Researcher: The site on this Transfer Agent protein from Hyphomicrobiales mixes greasy helical surface with charged side chains and exposed backbone. How does a nanobody cover the hydrophobic part while satisfying the polar groups around it?

The target sequence is: MANKYRGEIDAKFDGRTYTLCLTLGALAELESAFEVDNLLDLTERFRQGSFRADDMIRILGAGLRGGGHCLSNDDVAEIRADGGITGIATCVSELLNATFASDEVIIPPQNAPESAPINQ

The starting nanobody is: QVQLQESGGGLVQAGGSLRLSCAASAAVSSFVMYGWYRQAPGKERAAAAAARRDGSTTAADSVKGRFTISRDNAKNTVYLQMNSLKPEDTAVYYCAALVGRNGLRVYWGQGTQVTVSS

The two are predicted to dock like this:
């Protein structure tokens, strides 16, 4: 059963329920696969509809492996989700939200380092 | 660029303990996630233990109950306490962190060798 406080989600593929999680290793896979320096760019590309089917397979694959399942991206490409490509896109959206939503991303203040005012 | 530097590896006999340290050049309190990965000879790098900012932790089944991840915000250091070590724990151990600083990125250390003799 998925623990949302760990950034996990459950998804049903081919009649089976899988736990997905974008762990550190999964995120490193995605940084390399999408050639991004800022993982928040992935969520923006998704919102803009810039993802192809292969991009969604990469995210699902990374999430499935992060959830402990030994599935290659080729295995993931053969998965049948309820709702077809729309069901896959919904799963990707849920995974990204669980990973990057409000309790996930707290960007530290980008202070002037040692020059911050003492009385401020 | 965040730098992570592991230390504390070495040779230890089976049943022994080691504590790995990962010194960070940025505040570890700002890490969204942090963890330890390991790569045994001839194998791919795999998760050993990880934690999220909210305090939740995970560990691989093979190390559950033996390895504990922690951090010390004052020392900017992440730790891995490894107890009841087995020869199968022999690997290079890598510190990793998800850091949000002008973007959200994963950073890796260079690794430290742990060798467990029987």
């Amino acid at each position: 059963m998925a623990n949302k406080y760990r950034g996990e989600i459950d998804a049903k593929f081919d009649g089976r329920t899988y736990t997905l999680c974008l762990t550190l290793g999964a995120l490193a896979e995605l940084e390399s696969a999408f050639e991004v320096d800022n993982l928040l760019d992935l969520t923006e590309r998704f919102r803009q509809g810039s993802f192809r089917a292969d991009d969604m397979i990469r995210i699902l694959g990374a999430g499935l492996r992060g959830g402990g399942h030994c599935l290659s991206n080729d295995d993931v490409a053969e998965i049948r989700a309820d709702g077809g490509i729309t069901g896959i896109a919904t799963c990707v959206s849920e995974l990204l939200n669980a990973t990057f939503a409000s309790d996930e991303v707290i960007i530290p203040p980008q202070n002037a380092p040692e020059s911050a005012p003492i009385n401020q | 660029q965040v730098q992570l530097q592991e230390s504390g590896g070495g040779l230890v006999q089976a049943g022994g303990s080691l504590r790995l340290s990962c010194a960070a050049s940025a505040a570890v309190s700002s890490f969204v996630m942090y963890g330890w990965y390991r790569q045994a000879p001839g194998k791919e790098r795999a998760a050993a233990a990880a934690a999220r900012r909210d305090g939740s932790t995970t560990a691989a089944d093979s190390v559950k109950g033996r390895f504990t991840i922690s951090r010390d915000n004052a020392k900017n250091t992440v730790y891995l306490q490894m107890n009841s070590l087995k020869p199968e724990d022999t690997a290079v151990y890598y510190c990793a962190a998800l850091v949000g600083r002008n973007g959200l990125r994963v950073y890796w250390g260079q690794g430290t060798q742990v060798t467990v003799s029987s």

Modeller: It begins with Met33, Tyr37, Leu98, Val106 and Trp108 against the target helix carrying Leu24, Gly25, Leu27 and Ala28. CDR2 meets target Tyr5 and Arg6, while CDR3 reaches the loop from Asp37 to Asn38 and the leucines after it. Numbering runs sequentially along each chain, not by an antibody scheme. Every structure and outcome here is computed, with no binder made or measured.

Researcher: What does Met33Tyr do? That CDR1 methionine rests against target Leu24 and Leu27.

Modeller: Predicted binding is greatly reduced, and no reliable bound arrangement emerges. A flexible methionine can probably mould itself around the leucines where a broad, rigid ring cannot.

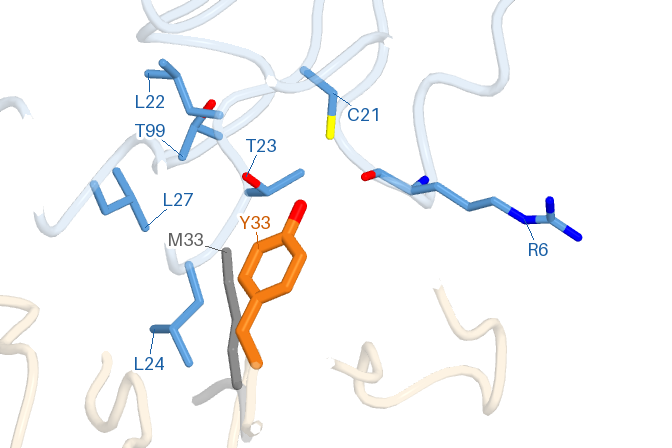
Met33Tyr near target Leu24 and Leu27, with the old side chain gray, the new one orange and target residues blue. Here and below, any dashes link polar atoms that lie close in one sampled model; only those that persist from model to model count as bonds in the text.

Researcher: And Ala96Ile? This alanine at the base of CDR3 only grazes target Leu24.

Modeller: It scores far below the starting design, which remains the template. Its placement becomes uncertain, perhaps because isoleucine needs more room than this spot offers.

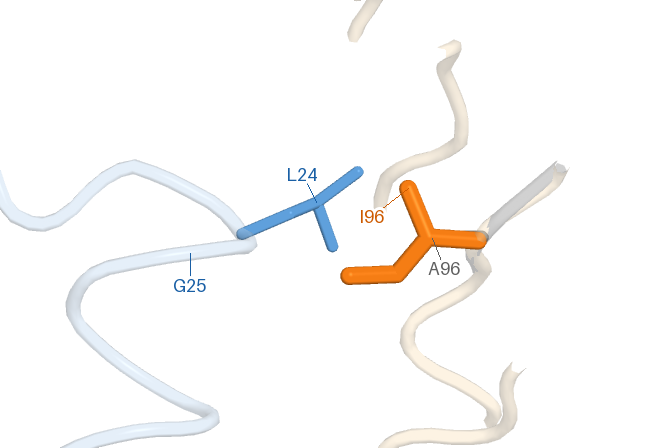
Ala96Ile beside target Leu24 and Gly25.

Researcher: What about Ala96Val/Gly103Ser? Besides that alanine, it replaces a CDR3 glycine lightly touching target Asn38.

Modeller: Predicted affinity rises, and this becomes the template. Val96 nestles against Leu24, Ser103 brushes Asp37 and Asn38, and binder Asn102 gains a backbone hydrogen bond to Asn38. Binder Leu98, Leu104 and Val106 lose their packing on Leu27, Leu39 and Leu24, respectively. Valine may fill a gap that isoleucine overfills, but the credit cannot be divided between the two mutations.

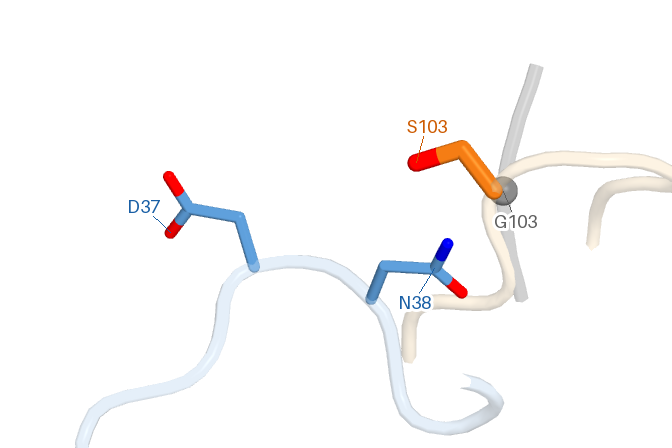
Gly103Ser beside target Asp37 and Asn38.

Researcher: How does Tyr34Phe/Ser56Arg fare? Tyr34 in CDR1 skims target Leu24, and Ser56 in CDR2 hydrogen-bonds to the backbone of target Tyr5.

Modeller: It underperforms the template in silico. Phe34 still skims Leu24, while Arg56 lies against Tyr5 without the hydrogen bond. Placing a positive charge near target Arg6 may cost something, though the missing hydroxyl at 34 could also matter.

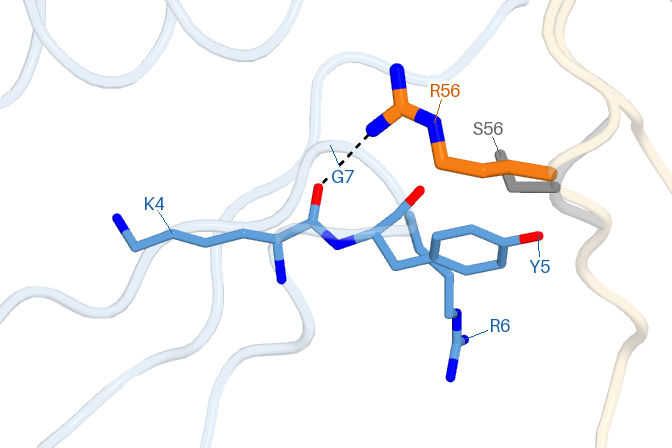
Ser56Arg among target Lys4, Tyr5, Arg6 and Gly7.

Researcher: Suppose Met33Tyr goes onto the template carrying Val96 and Ser103, where the methionine still contacts target Leu24 and Leu27?

Modeller: Predicted affinity falls sharply, leaving no trustworthy pose. The CDR3 changes apparently make no room for the ring.

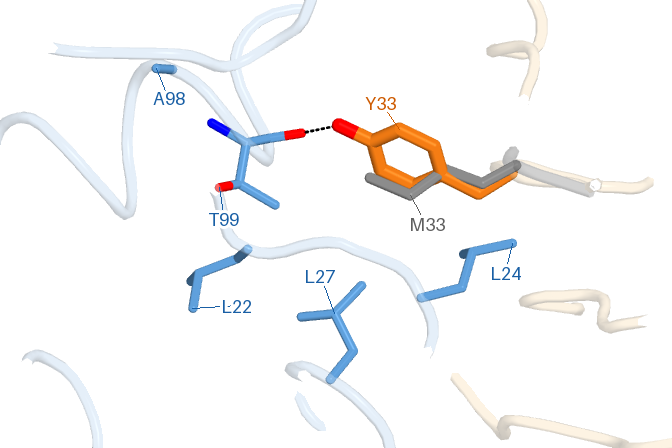
Met33Tyr with target Leu22, Leu24, Leu27 and Thr99.

Researcher: What happens with Arg105Gln? The CDR3 arginine lies against target Asp37.

Modeller: That is predicted to destabilize the complex severely, and the docking is unresolved. Glutamine is polar but shorter and neutral, so it plausibly loses both reach and attraction to an acidic patch that includes target Glu31.

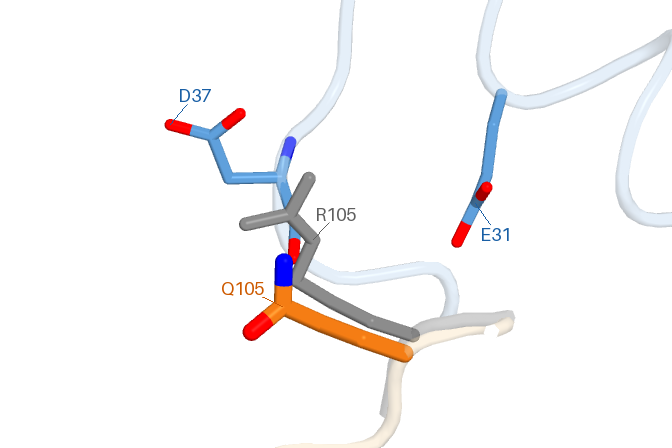
Arg105Gln, laid onto the earlier design's pose, near target Glu31 and Asp37.

Researcher: And Leu104Ser? This CDR3 leucine contacts target Leu40 and Phe100, while its backbone hydrogen-bonds to Asn38 and to the backbone of Leu39.

Modeller: Predicted binding is much reduced, with no dependable complex. Serine has the same backbone groups, so the likely loss is the hydrophobic side chain, which may hold the loop where those bonds can form.

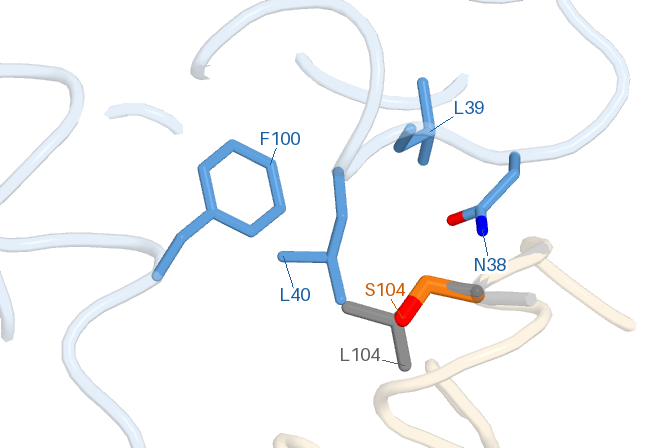
Leu104Ser beside target Asn38, Leu39, Leu40 and Phe100.

Researcher: What of Tyr34Gly/Asp54Gly? The tyrosine has marginal contact with target Leu24, and the CDR2 aspartate with target Tyr5.

Modeller: The pair scores below the template. Gly34 stays just within reach of Leu24, and Gly54 grazes target Glu104. Such faint contacts explain little, though two glycines might loosen the binder's loops.

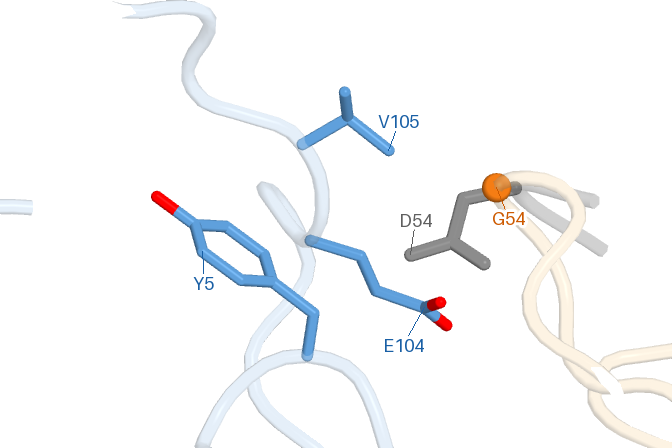
Asp54Gly near target Tyr5, Glu104 and Val105.

Researcher: How about Ser56Lys/Thr58Ile in CDR2? The serine bonds to the target's Tyr5 backbone, and the threonine leans on Arg6.

Modeller: Predicted affinity drops steeply, and the binder has no convincing placement. Lysine, like arginine earlier, brings positive charge toward Arg6, but the bulkier isoleucine could equally be responsible.

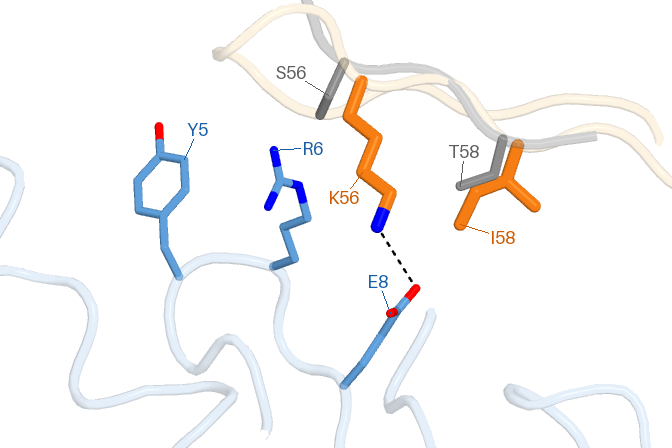
Ser56Lys/Thr58Ile beside target Tyr5, Arg6 and Glu8.

Researcher: What does Gly100Asn do? This CDR3 glycine makes no consistent contact with the target.

Modeller: Predicted binding is improved, so Asn100 joins the template. It touches target Leu40 lightly, and binder Leu104 regains its packing on Leu39, although the bond from binder Asn102 to Asn38 disappears. With so little direct contact, the benefit may come from settling the loop's shape.

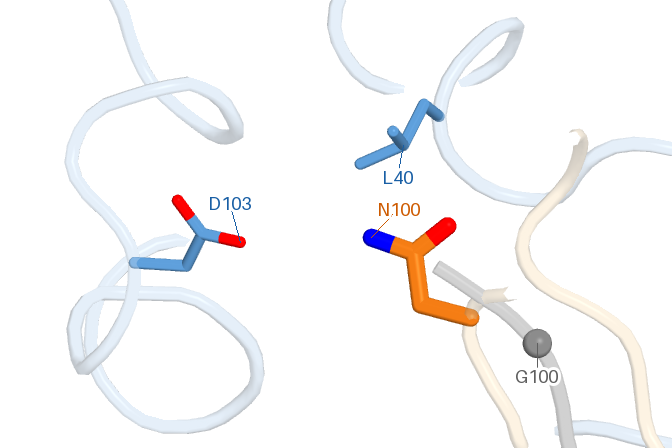
Gly100Asn near target Leu40 and Asp103.

Researcher: With Asn100 in place, what comes of Met33Tyr? The methionine's partners remain target Leu24 and Leu27.

Modeller: It underperforms badly in silico and again finds no settled position. That suggests a local problem of fit.

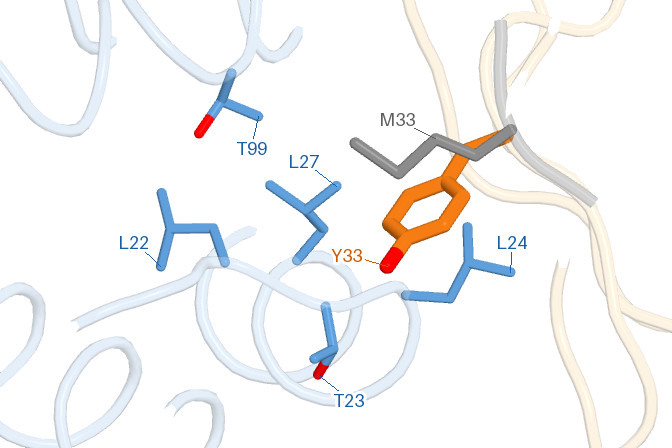
Met33Tyr with target Thr23, Leu24, Leu27 and Thr99.

Researcher: And Met33Tyr/Ser56Thr? The methionine sits on the same leucines, while Ser56 now only brushes target Tyr5 and Arg6.

Modeller: This design scores far below the template, without a credible pose. Tyr33 alone does that much, so we learn little about threonine.

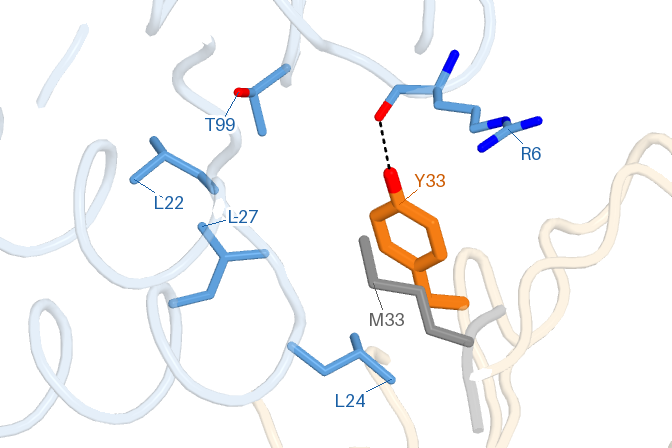
Met33Tyr near target Arg6, Leu24 and Leu27.

Researcher: What about Asp54Asn/Ser56Glu? Both residues make only glancing contacts, Asp54 with target Tyr5 and Ser56 with Tyr5 and Arg6.

Modeller: The pair is predicted to stabilize the complex and becomes the template. Asn54 hydrogen-bonds to the Tyr5 backbone, and Glu56 packs against Tyr5 and Arg6. Unlike a carboxylate, asparagine's amide can donate a hydrogen bond, and it removes a charge that sat near target Asp103 in the starting design. Glutamate probably suits Arg6 better than the basic residues do, though neither mutation appears alone.

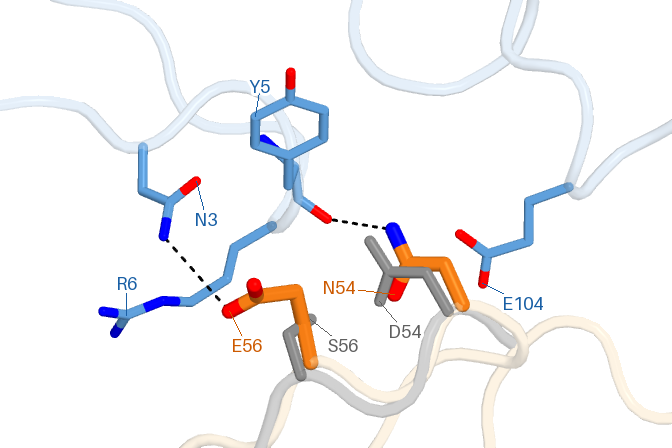
Asp54Asn/Ser56Glu among target Asn3, Tyr5, Arg6 and Glu104.

Researcher: How does Gly35Asp/Arg105Thr fare? Gly35 in CDR1 is just touching target Leu24, and Arg105 rests on target Asp37.

Modeller: Predicted affinity falls a long way, and the binding mode is unclear. Threonine gives up the positive charge as glutamine did, while aspartate may bury a charge beside a leucine. Either could suffice.

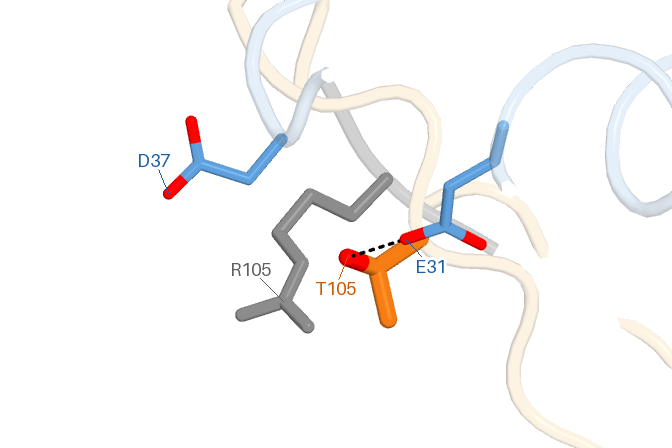
Arg105Thr near target Glu31 and Asp37.

Researcher: And Ala97Ile/Arg105Ser? The CDR3 alanine grazes target Leu24, and the arginine again meets Asp37.

Modeller: Predicted binding is strongly reduced, with no well-defined complex. Losing the arginine is a likely cause, given the glutamine result, so isoleucine's own effect stays unknown.

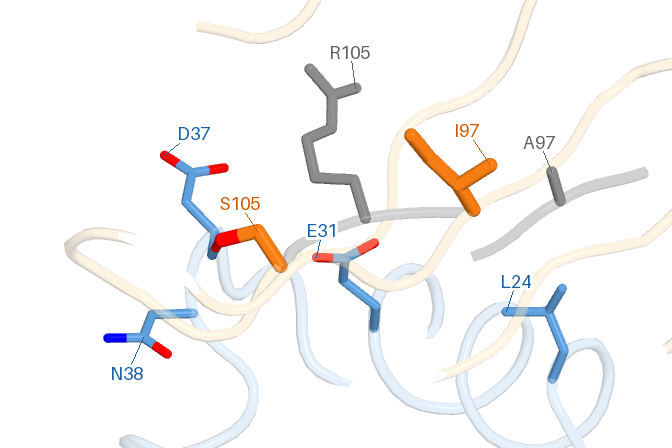
Ala97Ile/Arg105Ser with target Leu24, Glu31, Asp37 and Asn38.

Researcher: What does Gly35Phe/Asn54Arg do? The glycine lies at the edge of target Leu24, and the asparagine bonds to the target's Tyr5 backbone.

Modeller: It scores far below the template and cannot be placed reliably. A ring may crowd the space beside Leu24, and arginine may be too long to keep the hydrogen bond, but the effects are inseparable.

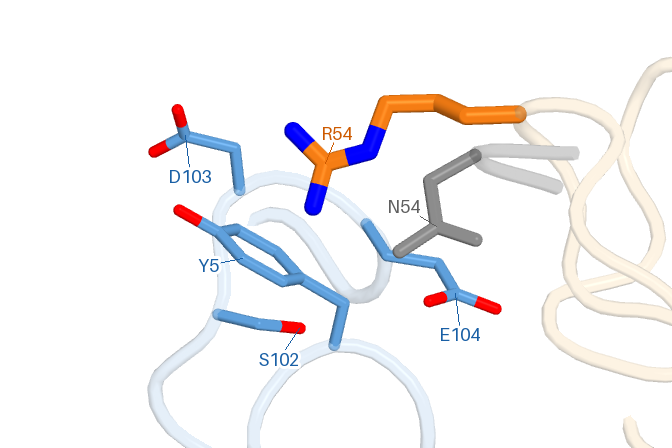
Asn54Arg, laid onto the earlier design's pose, near target Tyr5, Asp103 and Glu104.

Researcher: Which design comes out best overall?

Modeller: The one carrying Asp54Asn/Ser56Glu/Ala96Val/Gly100Asn/Gly103Ser. It far outperforms the start in silico, with a confidently predicted interface.

Its sequence is: QVQLQESGGGLVQAGGSLRLSCAASAAVSSFVMYGWYRQAPGKERAAAAAARRNGETTAADSVKGRFTISRDNAKNTVYLQMNSLKPEDTAVYYCVALVNRNSLRVYWGQGTQVTVSS

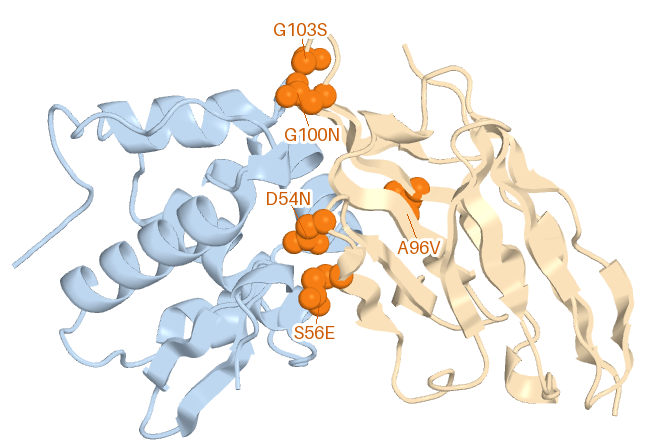
The final complex, with the target pale blue, the binder pale orange and side chains that differ from the start as orange spheres.

Researcher: So what does this target want from a binder?

Modeller: The predictions favor a snug hydrophobic centre. Binder Met33, Tyr37, Val96, Leu98, Val106 and Trp108 cover target Leu24, Gly25, Leu27 and Ala28, with flexibility apparently useful at 33 and modest size at 96. In CDR3, they favor a hydrophobic Leu104 against target Leu39, Leu40 and Phe100, and a long, positive Arg105 beside Asp37.

Around the rim, they favor polar groups matched to their neighbours. Binder Asn54 bonds to the Tyr5 backbone, Glu56 lies by Arg6, and Ser103 meets Asn38. In the final model, binder Arg53 and Asn100 also bond to the backbones of target Glu104 and Val105, respectively.

The clearest things to avoid in the binder are tyrosine at 33, isoleucine at 96, serine at 104 and losing Arg105. Positive charge at 56 and replacing Tyr34 or Gly35 also look unfavorable, though that evidence comes only from paired mutations.